Student: The target is an Hpt domain-containing protein from Coprobacillaceae.

Target sequence: MNLKEAYQQFGGDYQGVMTRLQNEEMITRLAKKFIDDESYQSLKENLEKNNIDEAFRFVHTLKGICSNFGFNDLYESSCLLTEELRNRQTEHVEEYFKKITNDYEKVIQALKQLD

Starting nanobody: QVQLVESGGGLVQAGGSLRLSCAASGRTSSIAFMGWFRQAPGKEREFVAAIDWSDGTTYYADSVKGRFTISRDNAKNTVYLQMNSLKPEDTAVYYCAAIALGPRGYSEGFFKIYWGQGTQVTVSS

Predicted complex (target, then binder):
């Protein structure tokens, strides 16, 4: 799988990341480093502990990462939970976290299949 | 947080050579890649070359492959661009860039790109 196919698979902005960095091999190397990023796992753990302040910090971090890489679907789902936690609401946390998990897994699966 | 200072630009005849240097200072331990972009008048900034700071893997734009060589001195946090067989179309301002892995929190976003001030390279026909 090449970088363009991966971005299509997980709902990303391939044109945006190529415009910024331009070298597909370097971008691939950089994007694969995200596989080891702990923001998603830390968000999950803090939600399970009902630690809303730390959960907000990690979803806000994840949102910023997604913006920077052009992971648009995961960016949008991260935005939903970011705003819920910013307002200290918990009504939709389970729903929004499910969306994040689905989008996150698409990104990770595609990145692992990059040549 | 990371400051980049280029040197080595100038005027050279076609077919000639130049060597650019870029020294990084500040929070250099976070640097994952260093490299070079260039911008000719009226054109968008384009990638030239980069080197992965962890293992020395190099990346080149097709237009410079075989003519340009990127290298590094880890002890000095410095990257070099050896430019051989220069052509008039290589005329541009050359910018050093560093891709640093970002700190956690604060929507900084996993990596950040730092830029030098640029150095002019002019290749006369």
């Amino acid at each position: 799988m090449n970088l363009k196919e991966a971005y299509q698979q997980f709902g990303g902005d391939y044109q945006g990341v190529m415009t910024r960095l331009q070298n597909e091999e370097m971008i691939t190397r950089l994007a694969k480093k995200f596989i080891d990023d702990e923001s998603y796992q830390s968000l999950k753990e803090n939600l399970e502990k009902n630690n809303i302040d730390e959960a907000f910090r990690f979803v806000h971090t994840l949102k910023g990462i997604c913006s920077n890489f052009g992971f648009n679907d995961l960016y949008e789902s991260s935005c939903l939970l970011t705003e819920e936690l910013r307002n200290r609401q918990t009504e939709h946390v389970e729903e929004y976290f499910k969306k994040i998990t689905n989008d996150y897994e698409k990104v990770i699966q595609a990145l692992k299949q990059l040549d | 947080q990371v400051q980049l200072v280029e040197s080595g630009g100038g005027l050279v005849q076609a077919g000639g050579s130049l060597r650019l240097s870029c020294a990084a200072s500040g929070r250099t331990s976070s640097i994952a890649f260093m490299g070079w972009f260039r911008q000719a008048p009226g054109k968008e900034r384009e990638f030239v070359a980069a080197i992965d700071w962890s293992d020395g893997t190099t990346y080149y734009a097709d237009s410079v492959k075989g003519r340009f060589t990127i290298s590094r001195d880890n002890a000095k946090n410095t990257v070099y661009l050896q430019m051989n067989s220069l052509k008039p179309e290589d005329t541009a301002v050359y910018y050093c860039a560093a891709i640093a892995l970002g700190p956690r929190g604060y929507s900084e976003g996993f990596f950040k790109i730092y830029w030098g001030q640029g150095t002019q390279v002019t290749v006369s026909s």

Tutor: Every structure and outcome here is a computed prediction rather than a lab measurement.

Student: Numbering sequentially along each chain, the first round makes D52V in the binder's CDR2. What happens?

Tutor: It comes out behind the starting design, our incumbent. Aspartate forms a salt bridge with target R29, whereas valine only rests against it. The lost charge pairing is the likely cost.

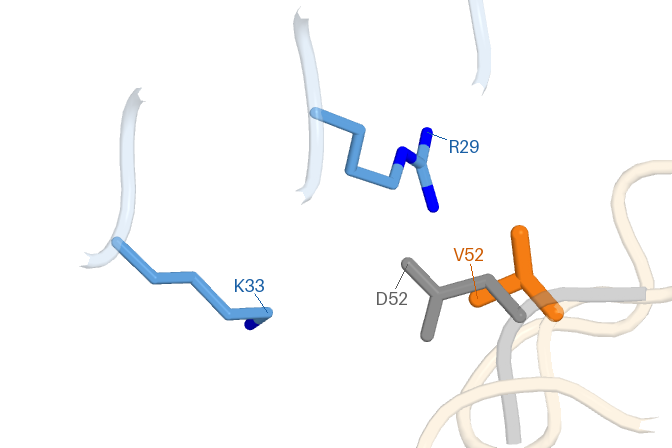
D52V near target R29 and K33, with the old side chain gray, the new one orange and target residues blue. Dashes in these pictures mark polar contacts in a single prediction; only those that persist from model to model count as bonds in the text.

Student: What about A50E/F111M, in CDR2 and CDR3?

Tutor: The pair is predicted to be strongly deleterious. Binder A50 grazes target M26, while F111 nestles among target R20, L21, L30, N68 and F69. The mutant cannot be placed reliably, and neither mutation can be blamed alone.

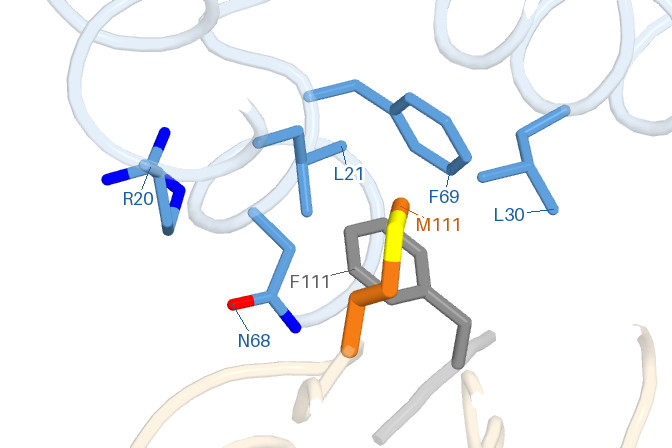
F111M with target R20, L21, L30, N68 and F69.

Student: And Y106S in CDR3?

Tutor: It falls behind in the prediction. Tyrosine only brushes target T61, and serine gains a backbone hydrogen bond there. Losses elsewhere may outweigh that, including binder I99's contact with target M26 and binder G109's backbone bond to target N68.

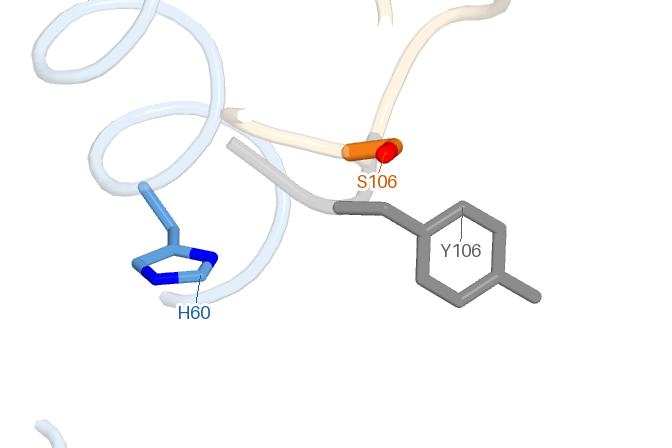
Y106S beside target H60.

Student: How does S107H/F111Q fare in that loop?

Tutor: It is predicted to be deleterious. Histidine loses serine's light touch on target H60 and G64. Glutamine keeps the backbone bond to target N68 but leaves the hydrophobic patch for G64. That plausibly hurts, though the two effects aren't separated.

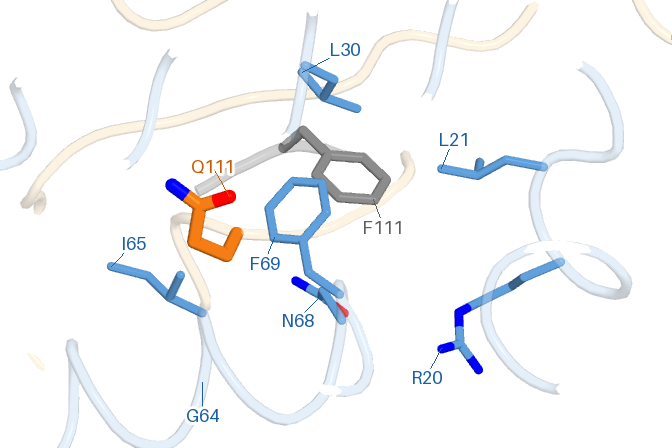
F111Q with target residues including L21, L30, G64, N68 and F69.

Student: What does F110E do, also in CDR3?

Tutor: It comes out behind. Phenylalanine lies against target K33, F34, D37, I65 and F69, while glutamate merely skims G64 and N68. An acid probably suits that largely nonpolar site poorly, especially beside D37.

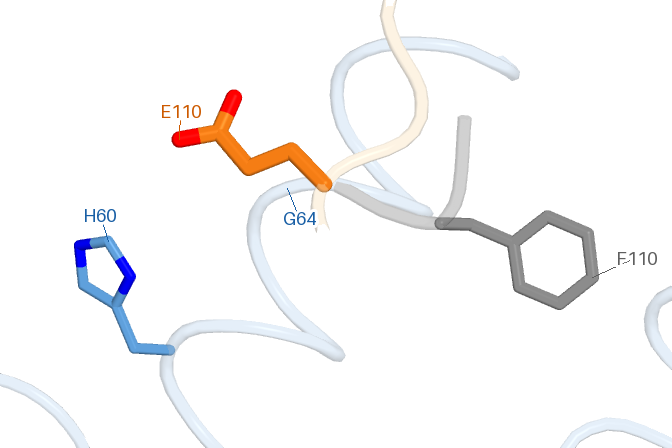
F110E near target H60 and G64, with the old binder laid onto the new pose.

Student: Suppose a CDR1 mutation joins in, with F33R/F110I?

Tutor: That lands far behind, with no dependable binding pose. Binder F33 ordinarily covers target M26, R29, L30 and K33. Two contacting rings go at once, and arginine could be repelled by target R29 and K33, but the individual costs are unknown.

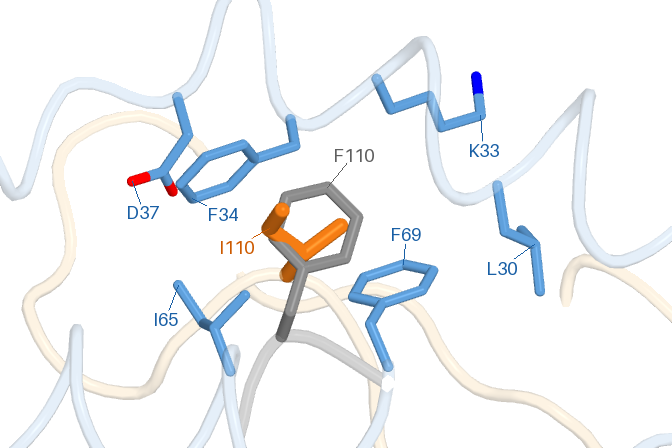
F110I with target L30, K33, F34, D37, I65 and F69.

Student: And D52N/L101P, in CDR2 and CDR3?

Tutor: The prediction is deleterious. Asparagine resembles aspartate in shape but lacks its charge, and the salt bridge to target R29 disappears. Proline gives up leucine's faint contact with target L30. The result echoes D52V, although proline may contribute.

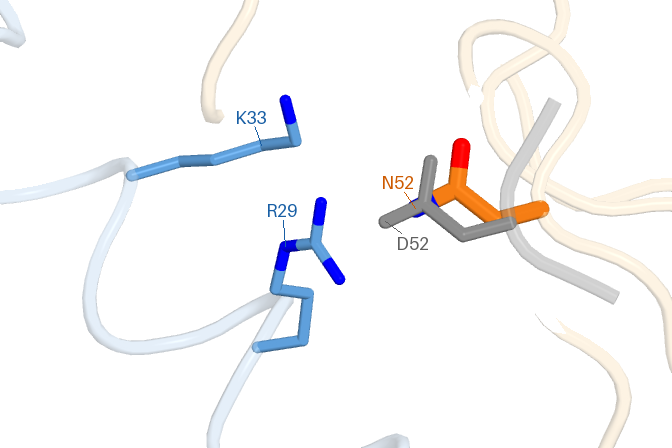
D52N beside target R29 and K33.

Student: What comes of Y106S/S107T in CDR3?

Tutor: It comes out ahead in the prediction and becomes the incumbent. Binder position 106 still only brushes target T61, but threonine settles against target H60, which serine hardly reaches. Binder L101 gains contact with target K33, and binder F110 takes over from G109 in making a backbone bond to target N68. Since Y106S alone falls behind, threonine's extra methyl group seems to make the difference, at least alongside S106.

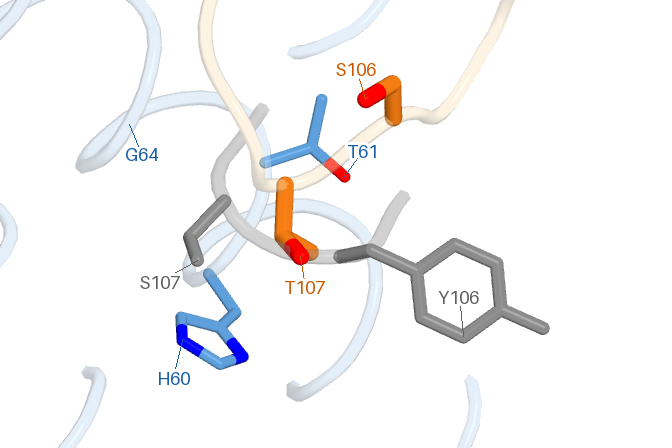
Y106S/S107T with target H60, T61 and G64.

Student: With both carried forward, what does I99P do in CDR3?

Tutor: It is predicted to be strongly deleterious. Isoleucine touches target M26 and L30, and proline keeps only L30. Binder G105 also loses its backbone bond to target T61, and binder T107 leaves target H60, suggesting that proline's constrained backbone reshapes the loop.

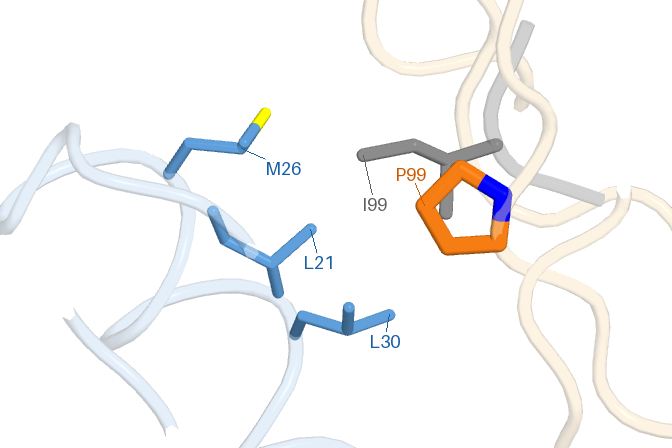
I99P with target L21, M26 and L30.

Student: How about F110R?

Tutor: It comes out far behind. Arginine makes a salt bridge with target D37 but surrenders the ring's contacts with target K33, F34, I65 and F69, plus the backbone bond to N68. Both charges now fare poorly here, which points to a need for nonpolar bulk.

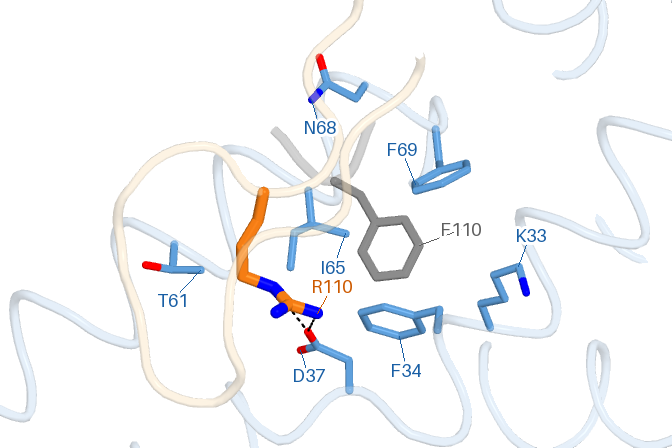
F110R with target residues including F34, D37, I65 and F69.

Student: And G109P, next door?

Tutor: The prediction puts it far behind. Glycine sits lightly by target G64, I65 and N68, whereas proline just grazes T61. The loop's bond to target T61 and contact with H60 vanish. Perhaps this stretch needs glycine's flexibility or small size.

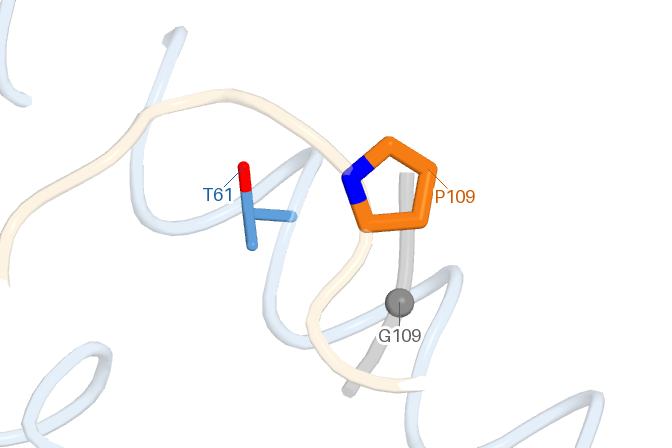
G109P near target T61, with the old binder laid onto the new pose.

Student: What happens with I99E/F110Q?

Tutor: Together they are predicted to be strongly deleterious, and no trustworthy complex emerges. Polar groups replace the side chains covering target M26, L30, F34, I65 and F69. Burying them would probably be costly, but this round cannot apportion the damage.

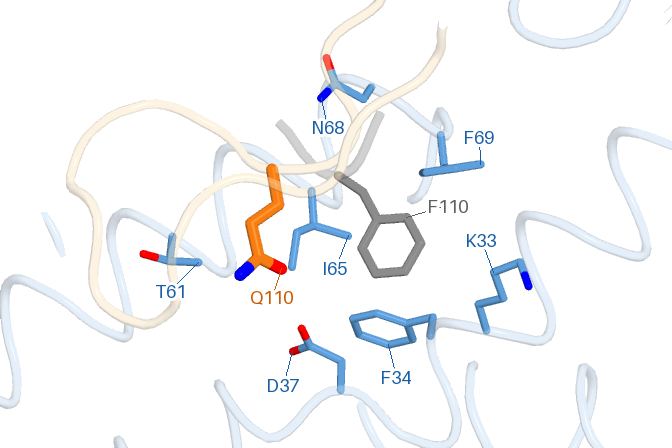
F110Q with target residues including K33, F34, I65 and F69.

Student: What about trimming CDR3 with S106G?

Tutor: It falls far behind the incumbent. Serine's marginal contact with target T61 goes, as do the neighbors' holds on target T61 and H60 and binder Y59's hydrogen bond to target R29. So little direct contact hardly explains the drop; glycine may loosen the loop.

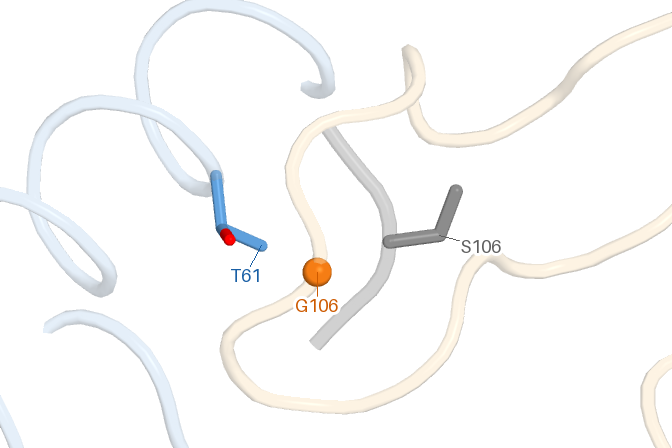
S106G beside target T61.

Student: And F33D/T107L, in CDR1 and CDR3?

Tutor: That combination is strongly deleterious in the prediction. Leucine stays against target H60 and adds a backbone bond to it, but aspartate scarcely reaches target M26 and L30, which the ring covers. Binder F110 also loses target K33, F34 and its bond to N68. Lost hydrophobic coverage is a plausible cause, though either mutation could be responsible.

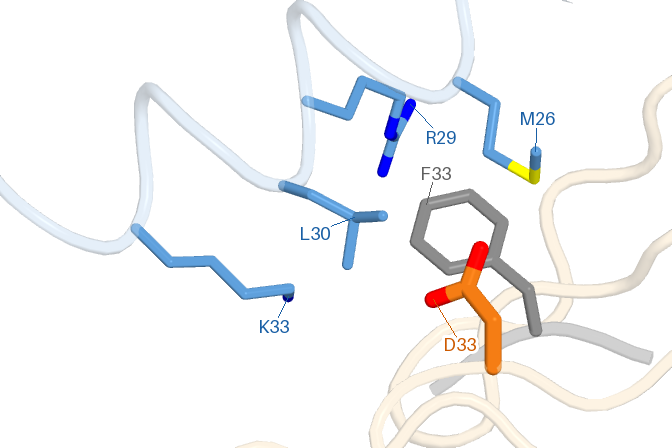
F33D with target M26, R29, L30 and K33.

Student: How does F111K do?

Tutor: It comes out far behind. Lysine abandons the ring's site at target L21, L30 and F69, loses the backbone bond to N68, and only skims H60, G64 and N68. A charged tip presumably fits badly among those nonpolar residues.

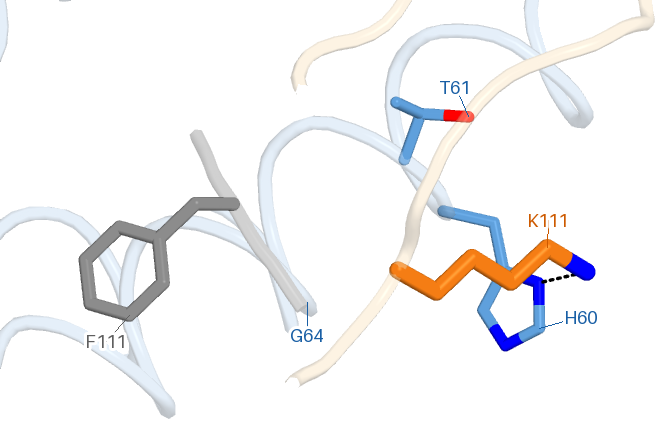
F111K near target H60, T61 and G64, with the old binder laid onto the new pose.

Student: What about G102L in CDR3?

Tutor: It is predicted to be beneficial and joins the incumbent. Neither glycine nor leucine touches the target consistently. Elsewhere, binder I99 gains target L21 while binder F33 loses target R29. These contacts don't clearly explain the gain; replacing glycine might steady the loop.

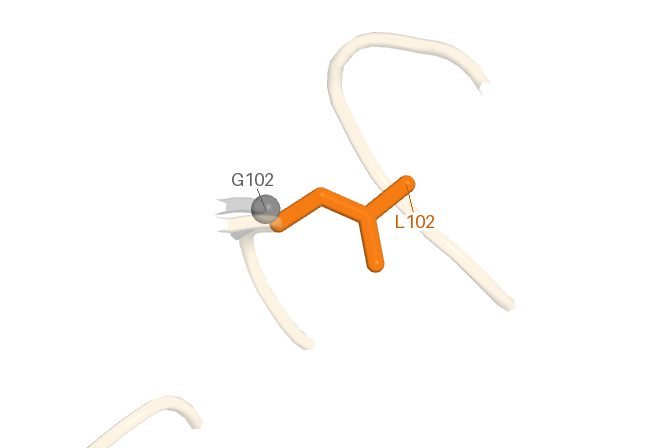
G102L, with no target residue close enough to draw.

Student: From there, what does I113V do in CDR3?

Tutor: It is predicted to be neutral, so the incumbent keeps isoleucine. The shorter valine largely withdraws from target L21, while binder F110 picks up target D37. Close contact at this position seems dispensable, perhaps because binder I99 and F111 also cover target L21.

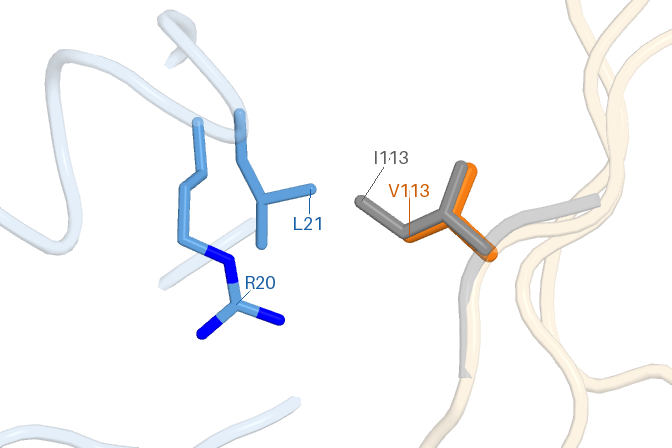
I113V beside target R20 and L21.

Student: And F111H?

Tutor: It comes out behind. Histidine retains target L30, N68 and F69, keeps the backbone bond to N68 and adds another hydrogen bond there, but loses L21. As with glutamine and lysine, a more polar side chain appears unable to replace phenylalanine's hydrophobic fit.

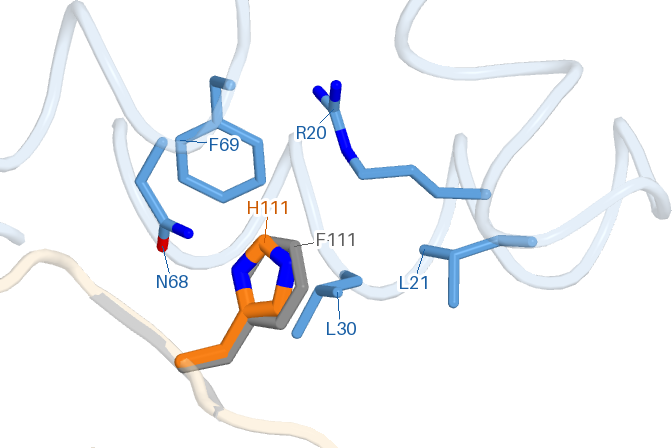
F111H with target R20, L21, L30, N68 and F69.

Student: Which design is best overall?

Tutor: The one carrying G102L/Y106S/S107T, which comes out far ahead of the start and has a confidently predicted interface.

Final sequence: QVQLVESGGGLVQAGGSLRLSCAASGRTSSIAFMGWFRQAPGKEREFVAAIDWSDGTTYYADSVKGRFTISRDNAKNTVYLQMNSLKPEDTAVYYCAAIALLPRGSTEGFFKIYWGQGTQVTVSS

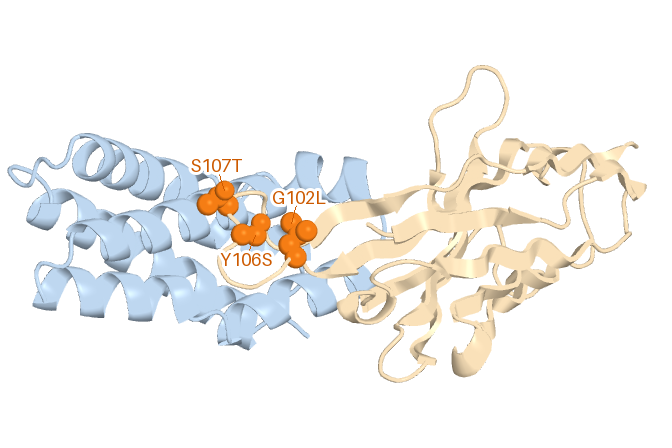
The final complex, with the target pale blue, the binder pale orange and the G102L/Y106S/S107T side chains as orange spheres.

Student: So what does this target want from a binder?

Tutor: The predictions favor a hydrophobic core laid across its helices. Binder F110 covers target F34, I65 and F69, and binder F111 covers target L21, L30 and F69, with both making backbone bonds to target N68. The binder's aromatic F33 and aliphatic I99 extend that core over target M26 and L30.

Around it, they favor an acid at binder position 52, joining D55 against target R29, and threonine at 107 against target H60, alongside serine at 106. Binder R104 pairs with target E38, and backbone bonds link binder G105 to target T61 and the framework to target Q22. Leucine is preferred to glycine at binder 102 despite making no steady contact.

The predictions disfavor polar or charged replacements for binder F110 and F111, even when these add a salt bridge or hydrogen bond. They also argue against removing the charge at binder 52, and against proline at 99 or 109 or glycine at 106, each of which costs CDR3 contacts with target H60 and T61.